# A nanobody on the helix-and-strand surface of a FeoA protein

The nanobody covers a patch of its target, a FeoA family protein from Eubacteriales, where a helix lies beside a β-strand. The helix presents a mixture of hydrophobic and polar side chains, and the strand offers backbone groups for hydrogen bonding. All the structures and binding outcomes described here are computed predictions rather than measurements.

Target sequence: MTLDSVKRGQRVKILSIPDDMIRTQAIRFGIAEGAVVTCREIVPAGPVVISLHNQEIAIGRKLAKNIMVEAVVSSPEKALPDKIE

Starting nanobody: QVQLVESGGGLVQAGGSLRLSCAASGSLGGILEEGWYRQAPGKQRELVATIIFGAIYIYADSVKGRFTISRDNAKNTVYLQMNSLKPEDTAVYYCRHEIYRGGRTYVYWGQGTQVTVSS

Co-folded model of the target and the binder:
């Protein structure tokens, strides 16, 4: 599925980013194939907002439609599933 | 070659606002990234806000909701609107551009502008 089709609160793994130059620059901020991100908000007719590594990232809808992702099955985080962060 | 001219820094009270500007001139080529970084005394330089390819806007969590990065394409200028400033925002703020030209990437930094937030 594509990044623009995820739901608020969903965790997804990035599978591909379509533009080599965009992909290369995004790596500097941890936005890379294999990265797991959390969808924070999908603005109607606007950007997809995700979080990663203490960063908030807004991705334009046109680009988000071309970023391939897959849903993440529950990750084995440390056994503190509370709302600590 | 590219020149970055920063302006808008200064001394401001906590809760106040400042707007930083970074005017870019010269042979810009393809702009890959344009943004703001800061370095407080005794700390490493850190991301504040940046725009990748005009399509991805990235903010540090510490400034989300208070700072807004934007650009004026006609003026080749990137702005950082800083609202609700805190003493923790005290730092030298640097403009950074990365451009693609002739098959290579080039990184340019401004000289830095001091932002001081008093309590």

Residues are numbered sequentially along each chain, not by an antibody convention. The target's helix carries Met21, Ile22, Gln25, Ala26, Arg28 and Phe29, and all three of the binder's CDR loops reach it. The target's strand, Gln55 to Ile59, pairs with the end of CDR2. Each variant is built on the best design so far, called the template, and compared with it. Mutations are always in the binder.

## Contacts along the helix and the strand

Arg96→Asp reverses a CDR3 charge that sits near the target's Arg28, which is also positive. The variant is far less likely to bind, by the model, and no reliable complex emerges. Turning repulsion into attraction looks sensible on paper, but the long arginine may support the surrounding binder surface in a way that aspartate cannot.

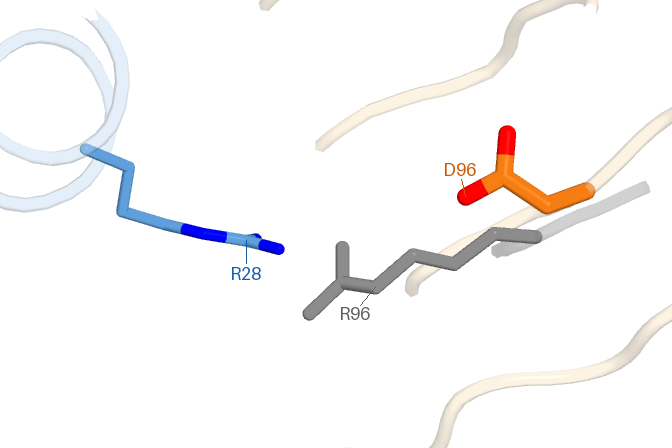
Arg96→Asp is shown near target Arg28, with the old side chain in gray, the new one in orange and the target in blue. Only one of the repeated predictions is pictured each time, with dashes for its possible hydrogen bonds; a bond that most other predictions lack is treated as absent in the text.

Ile58→Leu alters a CDR2 side chain lodged between helix and strand, against target Phe29, Ile31, Gln55 and Ile57. Predicted affinity falls sharply, and the binder's placement becomes uncertain. Leucine matches isoleucine in size and hydrophobicity but branches one carbon farther out, so shape probably matters here. Isoleucine's stronger preference for β-strands may also contribute.

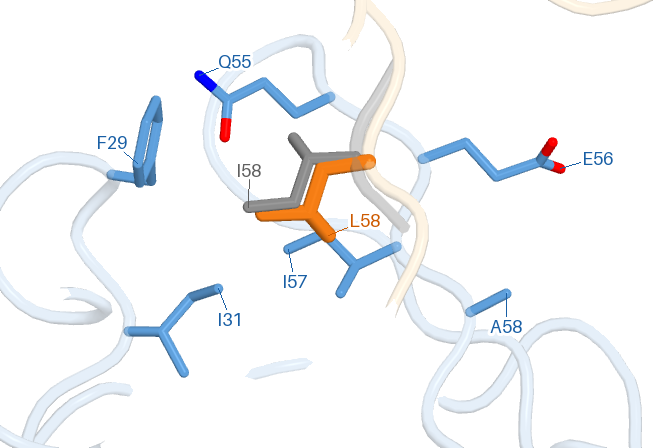
Ile58→Leu is laid onto the template's pose, among target Phe29, Ile31 and Gln55 to Ala58.

Ala55→Glu + Tyr100→His changes two separate sites. In CDR2, Ala55 makes a backbone hydrogen bond to target Gly60, while in CDR3, Tyr100 rests against target Met21. This variant is superior by the score and becomes the template. Glu55 and His100 keep those same contacts, which leaves the gain unexplained, and neither mutation can be credited alone.

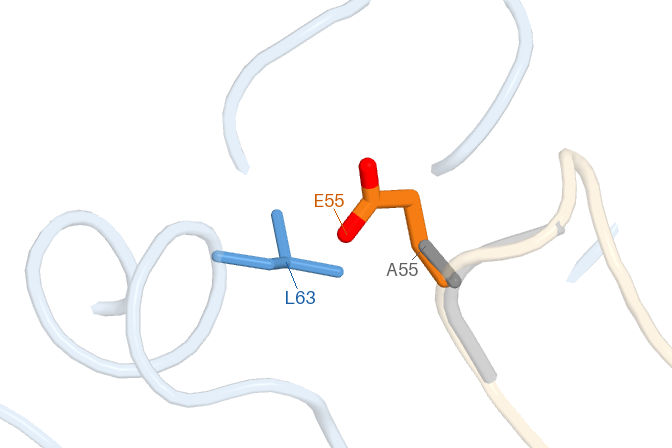
Ala55→Glu is shown beside target Leu63.

Ile58→Leu + Arg96→Tyr replaces both the isoleucine that meets target Phe29, Ile31, Gln55 and Ile57 and the arginine near target Arg28. By the score, the pair is far inferior to the new template. No dependable binding arrangement is predicted. The leucine was damaging by itself and could account for this, so the effect of the tyrosine is unknown.

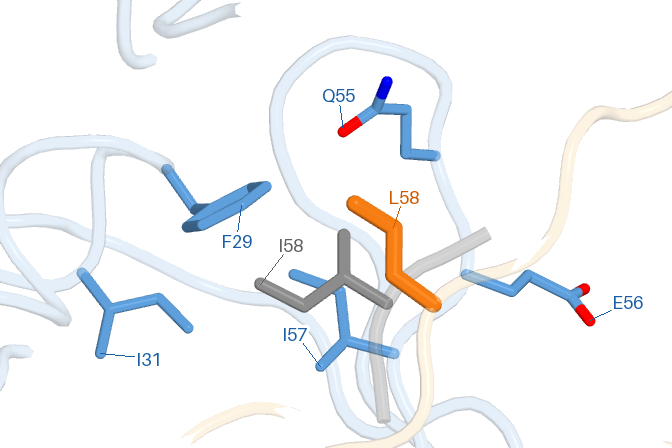
Ile58→Leu is shown with target Phe29, Ile31, Gln55, Glu56 and Ile57.

## Around the target's Gln25

Glu98→Ile removes a CDR3 carboxylate at a position that hydrogen-bonds to target Gln25. Predicted affinity falls steeply, and the model cannot settle on a complex. An isoleucine side chain makes no hydrogen bonds, so a polar partner seems to be needed here. Losing a negative charge in the neighbourhood of binder Arg96 and target Arg28 may add to the cost.

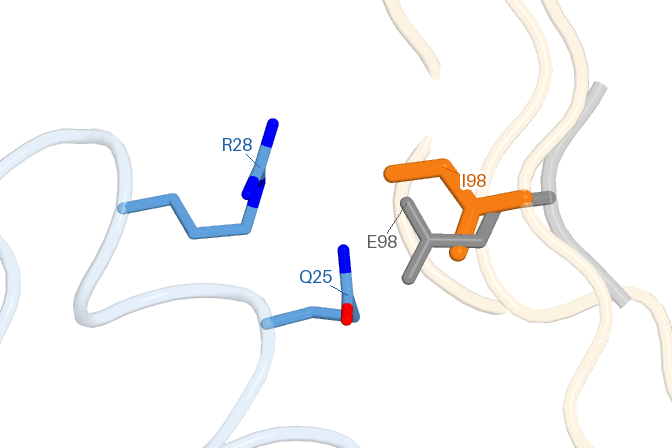
Glu98→Ile is shown with target Gln25 and Arg28.

Ile52→Gln puts an amide in CDR2 where isoleucine lies across target Gln25, Ala26 and Phe29. The model finds this variant much less likely to bind and gives no trustworthy view of its contacts. A plausible reason is that glutamine must shed water to sit against the helix and finds too little hydrogen bonding in return.

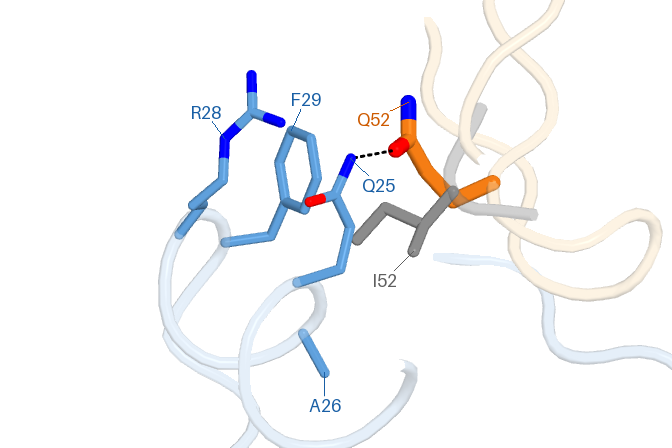
Ile52→Gln is shown against target Gln25, Ala26, Arg28 and Phe29.

## The CDR1 rim and the paired strand

Gly30→Ile adds a side chain at a CDR1 position that has no persistent contact with the target. Predicted affinity rises, and the mutation joins the template. Ile30 makes no lasting contact in this variant either, so the interface offers no direct explanation. Replacing a flexible glycine may help hold the loop in a useful shape.

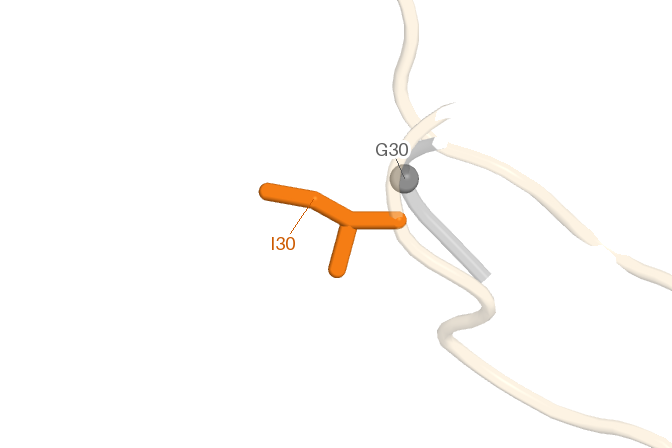
Gly30→Ile is shown with no target residue near enough to draw.

Tyr57→Asp changes a CDR2 residue whose backbone hydrogen-bonds to that of target Ala58. The result is inferior by the score. The backbone bond survives and binder Glu33 gains a hydrogen bond to target Gln25, but binder Leu32 loses touch with target Met21 and Gln25, as does binder Asp61 with target Gln55. Aspartate is a poor strand former and may shift how the binder sits, so a side chain can matter even where the contact runs through the backbone.

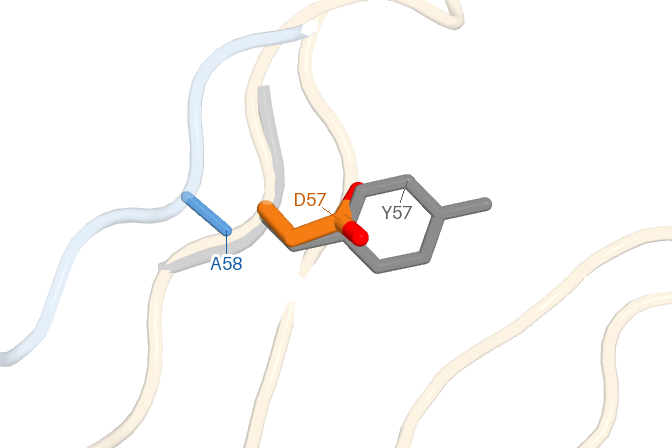
Tyr57→Asp is shown opposite target Ala58.

## Around the target's Phe29 and Arg28

Ile52→Leu moves the branch point of the side chain touching target Gln25, Ala26 and Phe29. By the model, the variant is more likely to bind, and it becomes the template. Leu52 stays against target Gln25 and Phe29 but leaves Ala26, and binder Leu32 loses its contact with target Met21. Added contacts therefore do not explain the gain. Leucine may simply fit more comfortably while keeping the hydrophobic character that glutamine lacks.

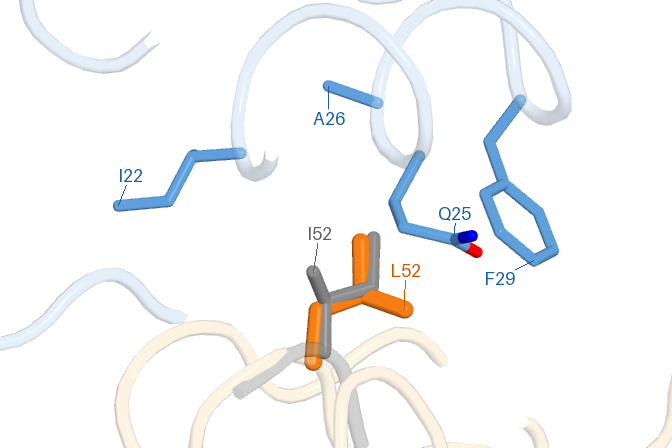
Ile52→Leu is shown with target Ile22, Gln25, Ala26 and Phe29.

Thr50→Ser takes a methyl group from a CDR2 residue that leans on target Phe29. Predicted affinity falls, so threonine stays. Ser50 still reaches the ring, but it probably covers less of that hydrophobic surface.

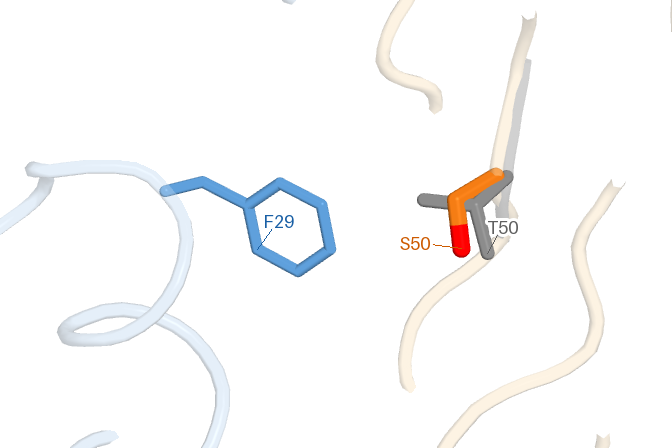
Thr50→Ser is shown next to target Phe29.

Arg96→Thr puts a short, neutral side chain in place of the positive charge near target Arg28. This variant is less likely to bind, by the model. Thr96 has no stable contact with the target. Target Arg28 gains a salt bridge to binder Glu98 but loses the hydrogen bond it makes in the template to the binder's framework residue Tyr37. Arg96 may thus help organize this polar cluster, despite the like charges.

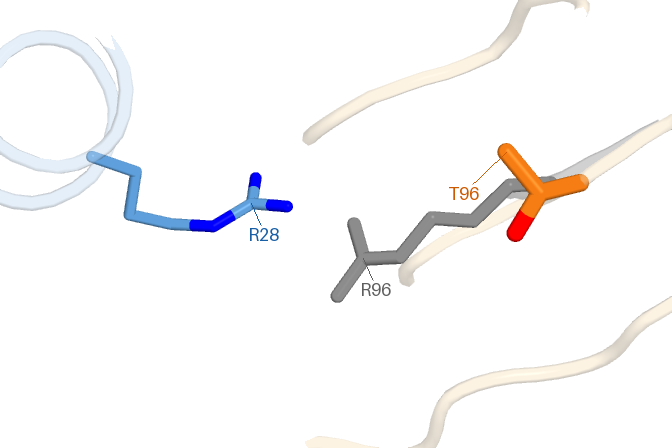
Arg96→Thr is shown near target Arg28.

Ile58→Met substitutes a flexible, unbranched chain for the isoleucine, which in this template touches target Phe29, Gln55 and Ile57. The variant is far inferior by the score, with no well-defined complex. Methionine, like leucine, is hydrophobic but lacks a branch at the β-carbon, which supports the idea that hydrophobicity alone is not enough here.

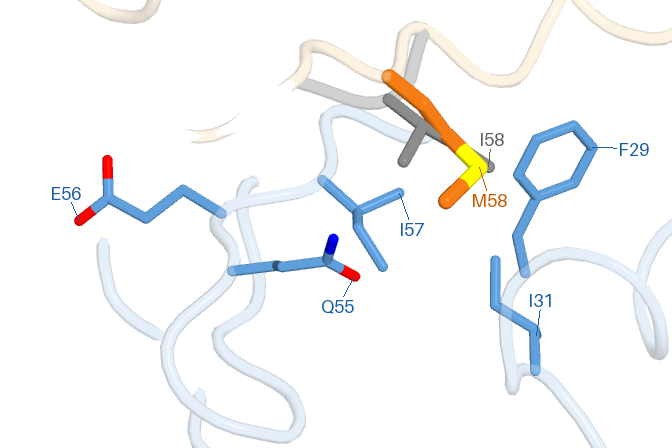
Ile58→Met is shown among target Phe29, Ile31, Gln55, Glu56 and Ile57.

Arg96→Ser exchanges the arginine beside target Arg28 for a small hydroxyl side chain. Predicted affinity falls a long way. Ser96 does not engage the target steadily, and target Arg28 again trades its bond with binder Tyr37 for a salt bridge with binder Glu98. New contacts from binder Leu52 to target Ala26 and from binder Ile58 to target Ile31 do not compensate. Serine may fill the arginine's space even less well than threonine, although the contacts do not explain the larger loss.

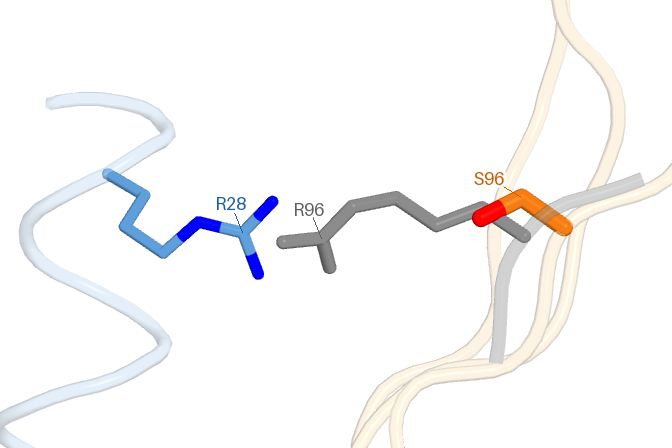
Arg96→Ser is shown with target Arg28.

Ile58→Leu is now made on the current template, where the isoleucine meets target Phe29, Gln55 and Ile57. The model rates the variant far less likely to bind and cannot place it with any certainty. The mutations adopted elsewhere have apparently not relaxed this site's demand for a particular shape.

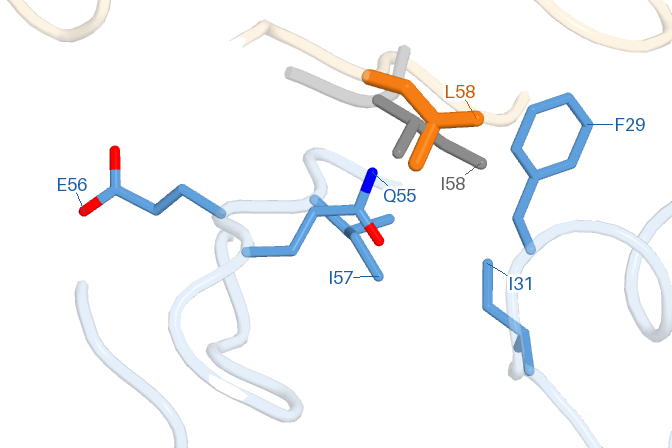
Ile58→Leu is shown beside target Phe29, Ile31 and Gln55 to Ile57.

Leu52→Gly removes the side chain that covers target Gln25 and Phe29. By the score it is greatly inferior, and no convincing complex is found. Glycine probably leaves a gap against the helix and loosens CDR2. Taken with the glutamine and leucine results, this suggests that position 52 needs nonpolar bulk.

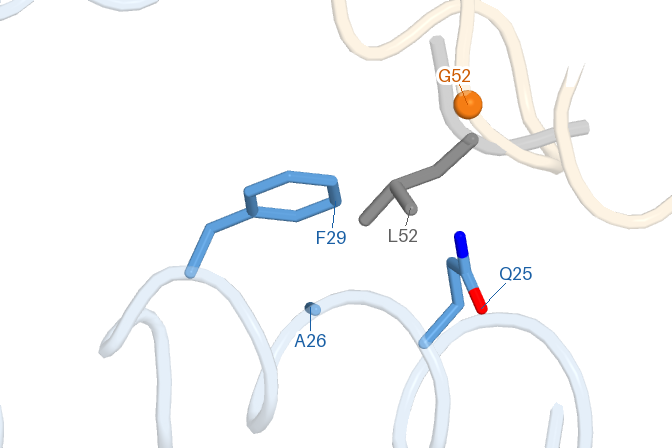
Leu52→Gly is shown against target Gln25, Ala26 and Phe29.

## The CDR2 tip at the target's Met21 and Ile22

Phe53→Ile replaces an aromatic ring touching target Met21, Ile22 and Gln25 with a smaller, branched side chain. Predicted affinity rises strongly, and this variant becomes the template. Ile53 keeps contact with target Met21 and Ile22, and binder Ile30 and Leu32 now both reach that methionine, although the backbone bond from binder Glu55 to target Gly60 is lost. The smaller residue may let CDR1 close in on the helix.

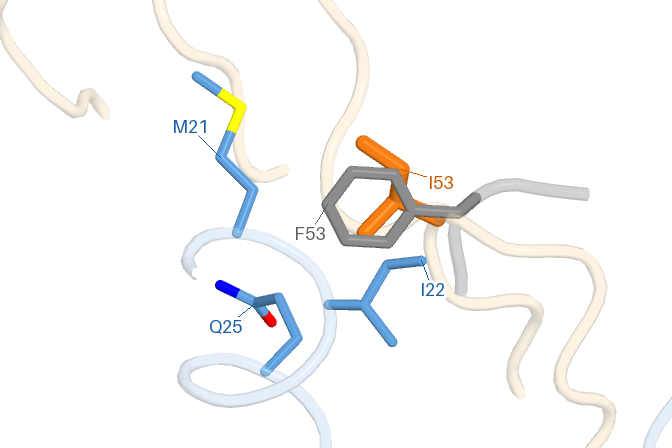
Phe53→Ile is shown with target Met21, Ile22 and Gln25.

Gly54→Ser adds a small side chain where CDR2 only grazes target Ile22 and Leu63. Binding becomes far less likely, by the model. Ser54 now presses against target Ile22, while binder Ile53 loses that contact and binder Ile30 leaves target Met21. Binder Leu32 exchanges its packing against target Gln25 for a backbone hydrogen bond. The serine may crowd the loop tip or disfavour a turn that glycine allows, displacing its hydrophobic neighbours.

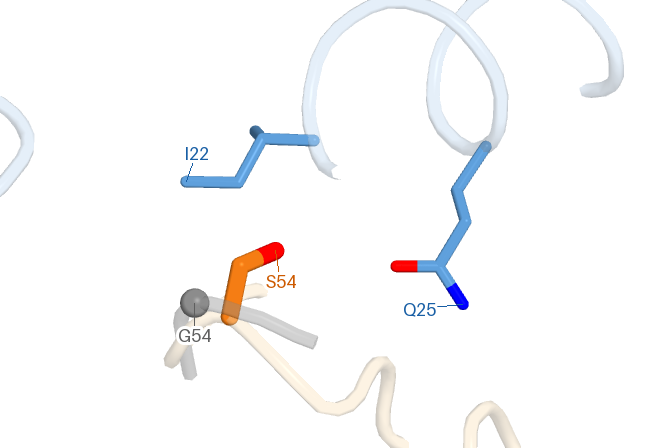
Gly54→Ser is shown near target Ile22 and Gln25.

## The interface as a whole

The best design carries Gly30→Ile + Ile52→Leu + Phe53→Ile + Ala55→Glu + Tyr100→His. It is far superior to the starting nanobody by the score, and its interface is predicted with confidence.

Final sequence: QVQLVESGGGLVQAGGSLRLSCAASGSLGIILEEGWYRQAPGKQRELVATILIGEIYIYADSVKGRFTISRDNAKNTVYLQMNSLKPEDTAVYYCRHEIHRGGRTYVYWGQGTQVTVSS

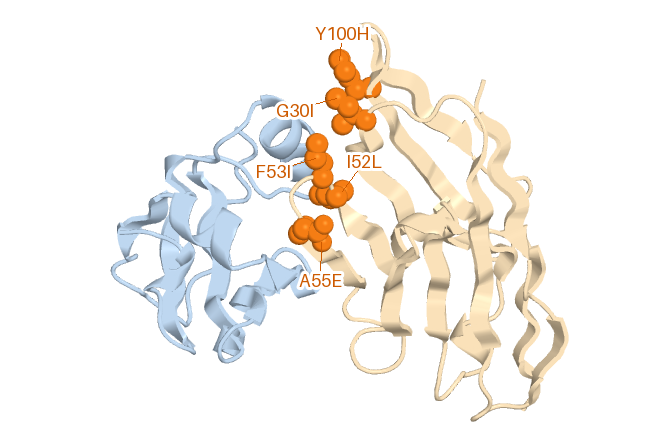
The whole final complex is shown with the target in pale blue, the binder in pale orange and the side chains that differ from the start as orange spheres.

The predictions favour a binder that covers the target's helix with closely fitting, mostly nonpolar side chains. Binder Leu47, Thr50, Leu52 and Ile58 surround target Phe29. Among the residues tried, position 58 does best with isoleucine, 52 with leucine and 50 with threonine. Around target Met21, isoleucine is preferred to phenylalanine at binder position 53, where it works alongside Ile30, Leu32 and His100, with glycine kept at 54.

The favoured design also pairs backbone to backbone along the strand, with binder Tyr57, Tyr59 and Asp61 bonding to target Ala58, Glu56 and Asn54 respectively. Binder Lys64 adds a salt bridge to target Glu56. On the helix, binder Glu33 and Tyr37 engage target Arg28, with binder Arg96 nearby, and binder Glu98 bonds to target Gln25. Of these binder positions, only 57, 96 and 98 are tested by mutation, and each does best with its original residue.

The predictions argue against leucine or methionine at binder position 58, a polar or absent side chain at 52, serine at 50 or 54, aspartate at 57 and a hydrophobic replacement for Glu98. They also disfavour exchanging Arg96 for a short residue, even though doing so removes an apparent charge repulsion.